# An antibody Fv against a Planctomycetota VOC domain

An arginine near the target's C terminus lies amid tyrosine, asparagine and acidic side chains of the starting antibody's heavy chain. The target is a VOC domain-containing protein from unclassified Planctomycetota, possibly one domain of a longer chain. All structures and binding effects here are computed predictions, not measurements.

Target: MARFHHVGVPSKVRRDGETYLEGGKVHITDPGRHPYGFEYLRFERGSPLPKELQTMPHVAFMVESVEAALEGEKVVLPPLDATPELRVAFIMKDGVLIEVMQRR

Starting Fv: VH: QVQLQQSGPELVRPGVSVKISCKGSGYTMTDDAMHWVKQSHAKSLEWIGVFYYDNGKKNYNQKFKGRATMTVDKSSSTAYMELARLTSEDSAIYYCARDSVESLFANIMYYWGQGTSVTVSS VL: DIVLTQSPASLAVSLGQRATISCRASESLTFMFGDLVNWFQQKPGQPPKLLISAASTRDSGVPARFIGSGSGTDFSLNIHPVEEDDTAMYFCQQTLNKPLTFGGGTKLEIK

The prefixes H: and L: mark the antibody's heavy and light chains, and unprefixed residues belong to the target. Numbering is sequential along each chain. Each candidate is made from, and compared with, the best design so far.

## CDR-L1 and the heavy-chain loops

The first candidate carries L:F31Y, at a CDR-L1 phenylalanine that lies along D81, A82, T83 and P84. The modelled complex appears about as stable as the starting one, which is retained. Tyrosine covers the same stretch, so its hydroxyl seems to add little.

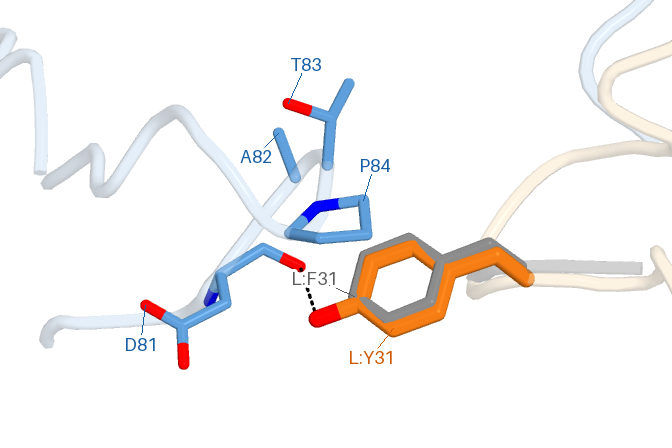
L:F31Y beside D81, A82, T83 and P84, with the old side chain in gray, the new one in orange and target residues in blue. In every panel, a dashed line is a polar contact in that particular model; the text follows the consensus of the predictions, so the two can differ.

The next candidate combines H:N55E/H:E102M/L:F31Y/L:L36F. Beforehand, H:N55 hydrogen-bonds to R103, H:E102 forms a salt bridge with it, L:F31 covers D81 to P84, and L:L36 grazes P84. With these substitutions in place, the binder is predicted to outperform the start by a wide margin and becomes the best design so far.

H:M102 lies against I28, T29 and D30, a surface that plausibly suits a flexible, uncharged side chain. Its neighbour H:S103 gains hydrogen bonds to H6 and E39. H:E55 rests on R103, L:Y31 bonds to the D81 backbone, and L:F36 meets T83, while H:D54 loses its salt bridge to R103. A reseated CDR-H3 may explain the gain, but no single substitution can be credited.

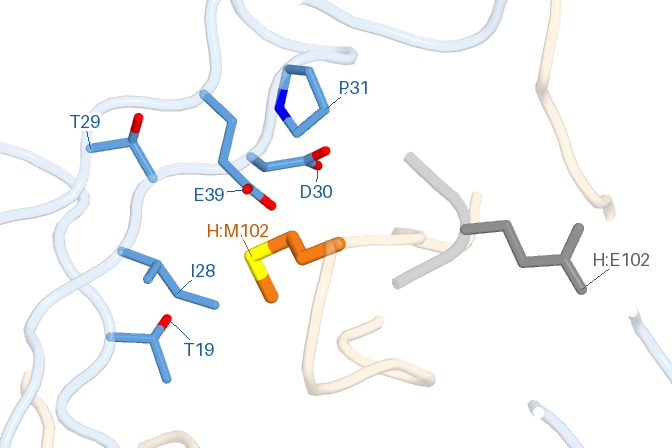
H:E102M near I28, T29, D30 and P31, with the old binder laid onto the new pose.

## CDR-H3 and CDR-H2

H:V101Y enlarges a CDR-H3 valine that sits against H5. Predicted affinity falls sharply, and the valine stays. Tyrosine reaches M62 and hydrogen-bonds to R103, but H:S103 loses its bond to H6, and L:F33 loses contacts with G23 and L49. The large ring probably shifts the binder, costing more elsewhere than it gains locally.

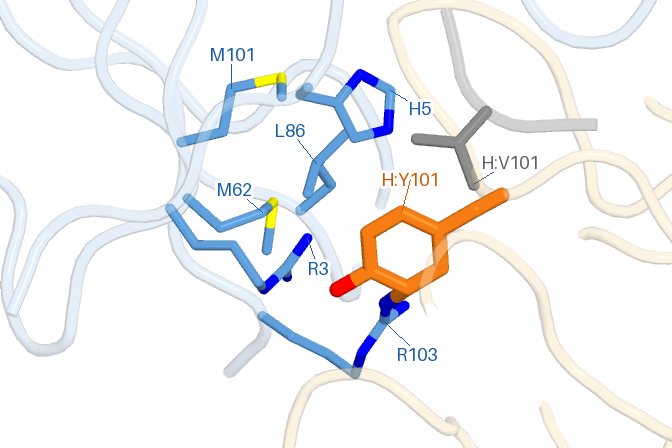
H:V101Y among R3, H5, M62 and R103.

H:S103G removes a hydroxyl that hydrogen-bonds to H6, E39, H58 and E99. Carrying it, the complex appears less stable in the prediction than the best design so far, and it is dropped. Glycine only brushes H5, L86 and M101, and H:M102 comes away from I28 and D30. The serine likely anchors the loop in this cluster of histidines and glutamates.

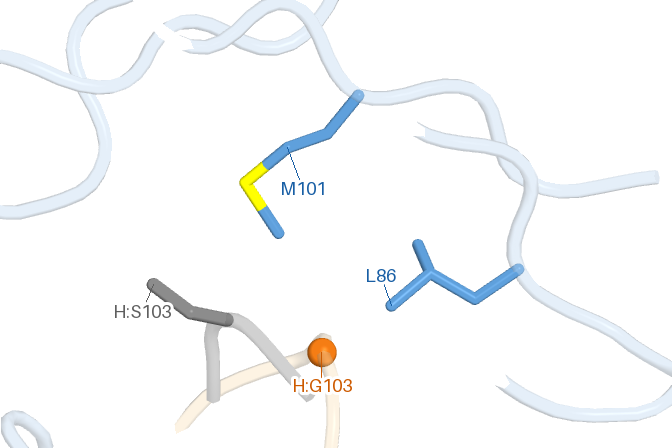
H:S103G near L86 and M101, with the old binder laid onto the new pose.

H:Y52D replaces a CDR-H2 ring that leans on R103. This binder is predicted to underperform the best design so far and is set aside. Aspartate makes a salt bridge with R103, but H:E55 now lies near the like-charged E64, and L:Y31 loses its bond to D81. The new charge pair may not offset these changes and the missing ring.

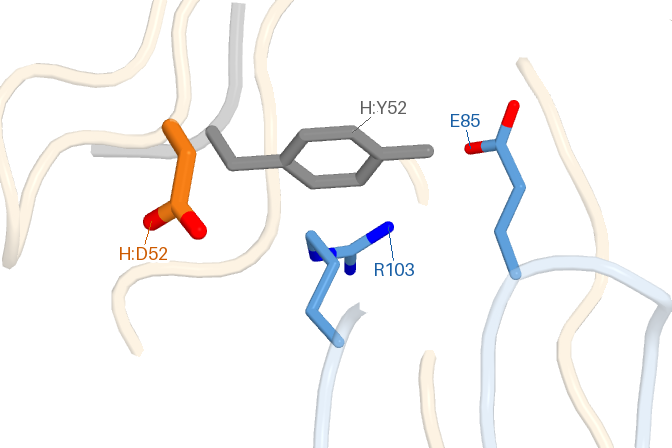
H:Y52D beside E85 and R103.

H:D54E/H:S103G/H:N107H/L:D59A alters both chains. H:D54 and L:D59 form salt bridges with R3 and R33 respectively, H:S103 bonds into the polar cluster, and H:N107 scarcely reaches E85. Computed affinity is lower, and the combination is not kept. Both salt bridges disappear, H:G103 retains only its backbone bond to E39, and H:H107 remains marginal to E85. The result agrees with H:S103G alone, although the cost cannot be divided among the substitutions.

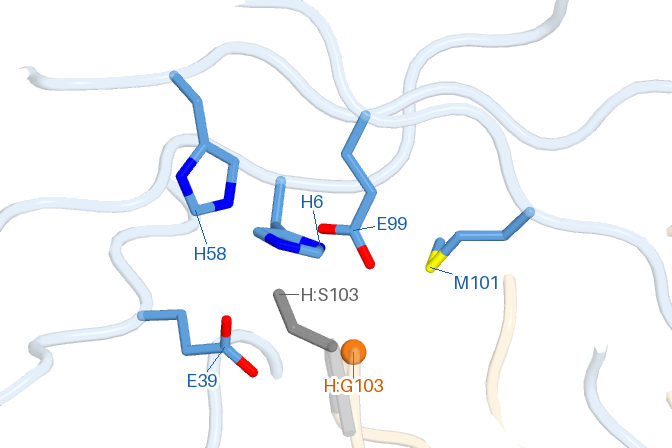
H:S103G with H6, E39, H58, E99 and M101.

H:F105V shrinks a CDR-H3 residue that rests on L21. The modelled complex appears far less stable than the best design so far, so phenylalanine remains. Valine still touches L21, and the contacts do not explain so large a drop. The ring may fill space or support the loop in a way that a short, branched side chain cannot.

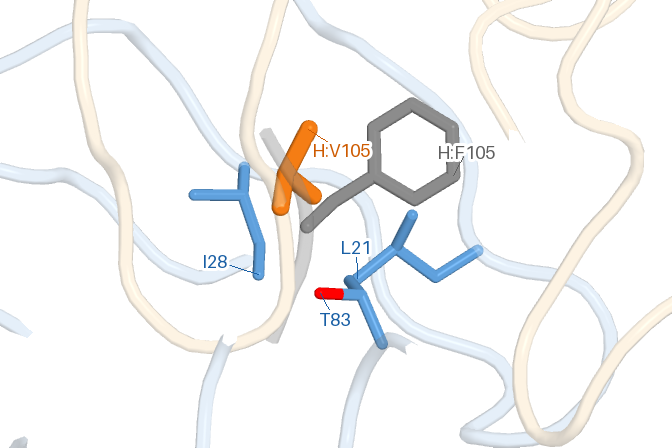
H:F105V near L21, I28 and T83.

## Around E22, E85 and T19

L:D35N neutralizes a CDR-L1 aspartate close to the like-charged E22. With it in place, the binder is predicted to match the best design so far, which stands. Asparagine makes only glancing contact with E22, and L:F33 loses touch with L21. Any repulsion relieved is apparently small or offset.

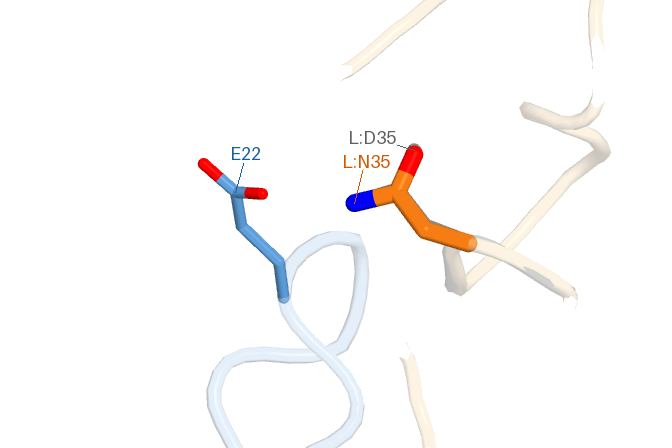
L:D35N beside E22.

H:N107H, now on its own, replaces the CDR-H3 asparagine at the fringe of E85. Predicted affinity improves, and this candidate becomes the best design so far. Histidine lies against E85 and hydrogen-bonds to it, while H:M29 gains contact with G37 and L:S60 bonds to D16. The larger side chain may reach the carboxylate more easily, though it did not in the earlier combination, whose other substitutions evidently masked its benefit.

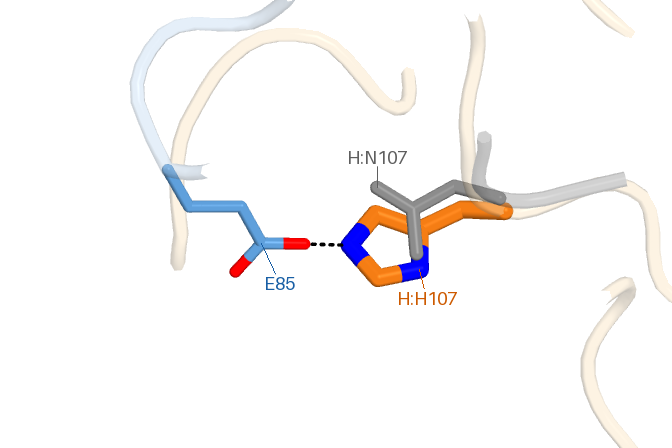
H:N107H beside E85.

L:T57S removes a methyl group from a CDR-L2 threonine that touches T19 and hydrogen-bonds to the Y20 backbone. The computed complex appears more stable than the best design so far, and the substitution is carried forward. Serine keeps both interactions, while L:S53 gains a bond to T19 and the L:G61 backbone gains one to D16. The smaller side chain may let this region settle closer, outweighing the loss of the H:D54 salt bridge to R3 and the L:Y31 bond to D81.

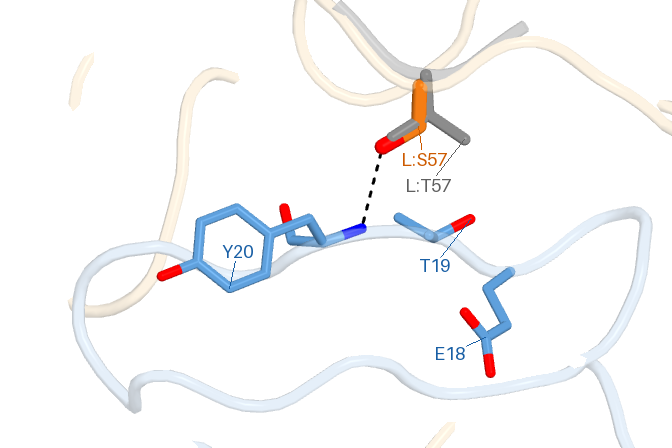
L:T57S with E18, T19 and Y20.

H:I108V shortens a CDR-H3 isoleucine that also touches T19. The binder is expected to perform like the best design so far, and isoleucine is retained. Valine makes no lasting target contact, but H:F105 now reaches T19 and may compensate.

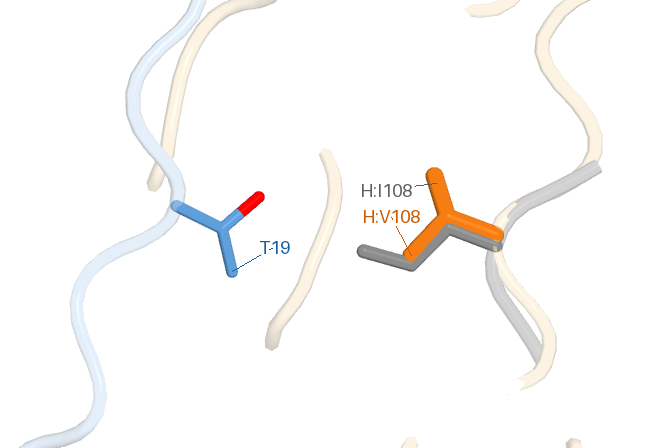
H:I108V near T19.

## The L21 patch and the rim

L:F33Y adds a hydroxyl to a CDR-L1 ring nestled among L21, G23, G24, L49 and L80, at a position whose backbone bonds to those of E22 and G23. Predicted affinity is essentially unaltered, so the design stays as it is. Tyrosine preserves all these interactions, suggesting that the ring and main chain do the work.

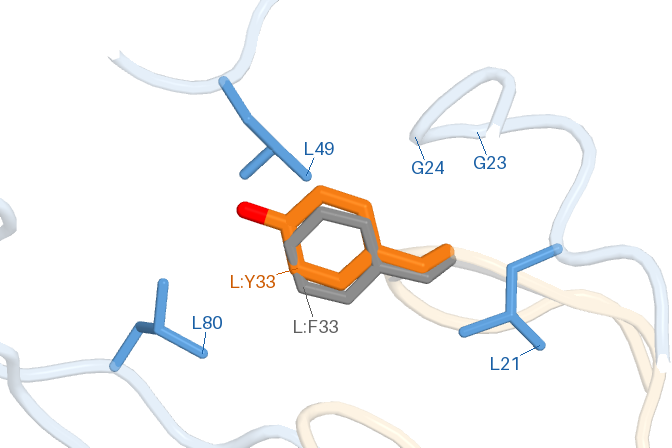
L:F33Y among L21, G23, G24, L49 and L80.

H:F105Y makes the same change to the CDR-H3 ring on L21. The modelled complex appears about as stable as the best design so far, and the substitution is not adopted. Tyrosine still rests on L21. Taken with the valine result, this suggests that the position needs bulk or aromatic character and tolerates a hydroxyl.

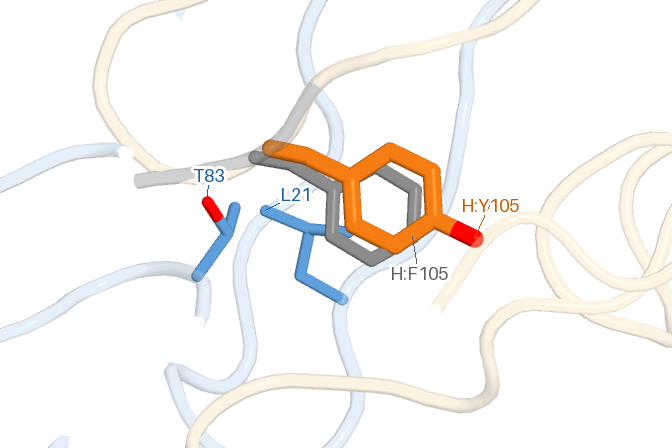
H:F105Y near L21 and T83.

H:D32R/H:Y53D/L:M32H/L:S60K changes residues around the rim. H:D32 hydrogen-bonds to H5, H:Y53 skims R3, L:M32 touches L80, and L:S60 bonds to D16. With these in place, the binder is predicted to match the best design so far, which is kept. H:R32 and L:H32 bond to the backbones of G32 and D81 respectively, H:D53 has no stable contact, and L:K60 touches D16 without a salt bridge. H:S103 also loses its bond to H58, so gains and losses may cancel.

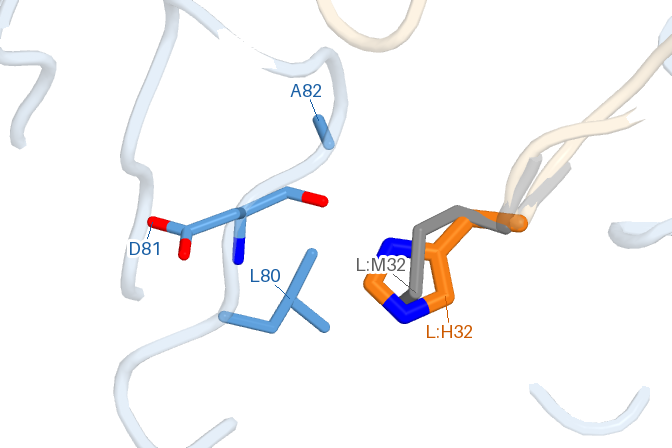
L:M32H with L80, D81 and A82.

L:L96I swaps a CDR-L3 leucine against P84 for its isomer. Computed affinity is about the same, and leucine stays. Isoleucine also meets P84, which appears to accept either nonpolar shape.

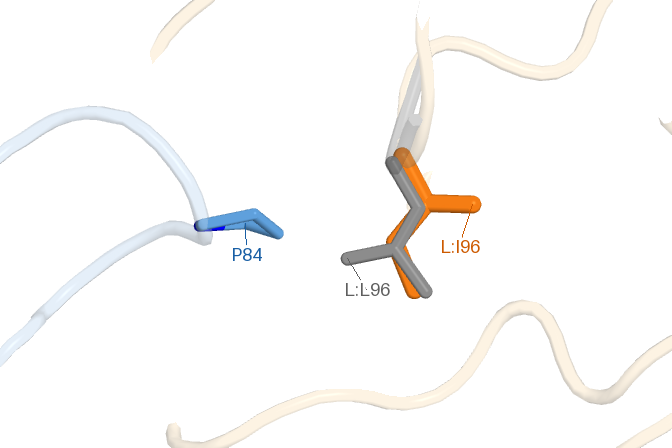
L:L96I beside P84.

## CDR-H2 near R3 and R103

H:Y53P replaces the tyrosine that only skims R3. The predicted complex appears about as stable as the best design so far, which remains in place. Proline makes no persistent target contact, and neighbouring H:D54 trades its salt bridge with R103 for one with R3. This position seems to contribute little directly.

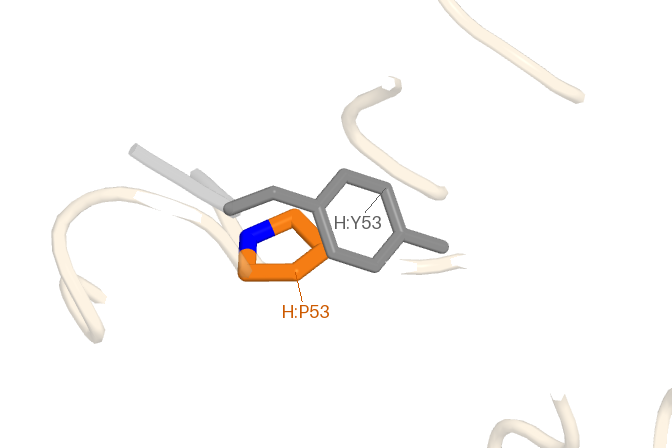
H:Y53P, with no target residue close enough to be drawn.

H:Y52D returns in the updated background, where the tyrosine both leans on R103 and hydrogen-bonds to E85. The binder is predicted to match the best design so far, and tyrosine is retained. Aspartate again forms a salt bridge with R103 but gives up the E85 bond, while H:D54 pairs with R3 and H:D32 approaches the like-charged D30. The added charge thus seems at best to replace what the ring supplies, depending on its surroundings.

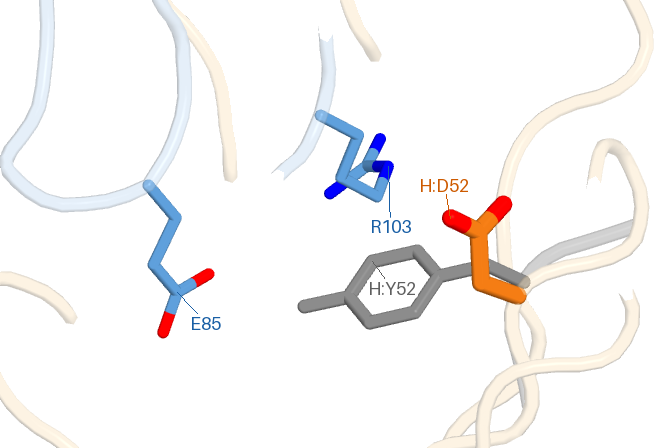
H:Y52D with E85 and R103.

## The assembled interface

The best design overall carries H:N55E/H:E102M/H:N107H/L:F31Y/L:L36F/L:T57S. It is predicted to bind far better than the start, with a confidently modelled interface.

Final Fv: VH: QVQLQQSGPELVRPGVSVKISCKGSGYTMTDDAMHWVKQSHAKSLEWIGVFYYDEGKKNYNQKFKGRATMTVDKSSSTAYMELARLTSEDSAIYYCARDSVMSLFAHIMYYWGQGTSVTVSS VL: DIVLTQSPASLAVSLGQRATISCRASESLTYMFGDFVNWFQQKPGQPPKLLISAASSRDSGVPARFIGSGSGTDFSLNIHPVEEDDTAMYFCQQTLNKPLTFGGGTKLEIK

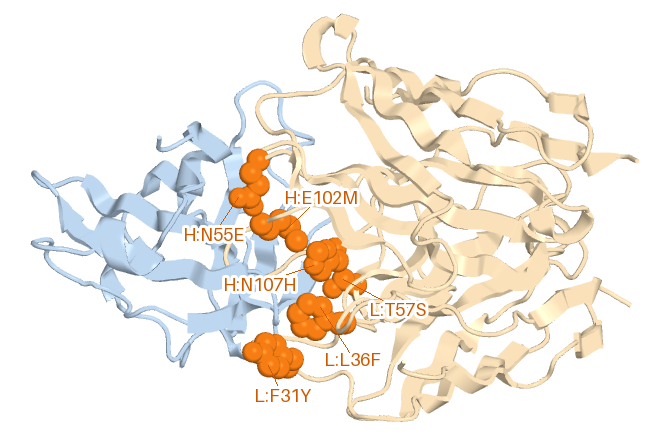
The final complex, with the target in pale blue, the binder in pale orange and side chains that differ from the start as orange spheres.

The predictions favor an interface centred on CDR-H3: a compact valine at H:101 against H5, serine at H:103 bonding into H6, E39, H58 and E99, and an aromatic ring at H:105 on L21. Methionine at H:102 fits along I28 to P31, although it is never tested alone. Histidine is favored at H:107, but its bond to E85 does not persist in the final model, leaving the reason uncertain.

On the light chain, the models accept phenylalanine or tyrosine at L:31, along A82 to P84, and at L:33, in the patch lined by L21, L49 and L80. They prefer serine to threonine at L:57, beside T19 and Y20. Salt bridges from H:D54 to R103, L:D59 to R33 and L:K98 to E85 are present, though their individual worth is untested.

The changes to avoid, on these predictions, are a bulky ring at H:101, loss of the H:103 hydroxyl and a small side chain at H:105. Trading the H:52 tyrosine for a charge pair with R103, or neutralizing L:D35 near E22, brings no predicted gain.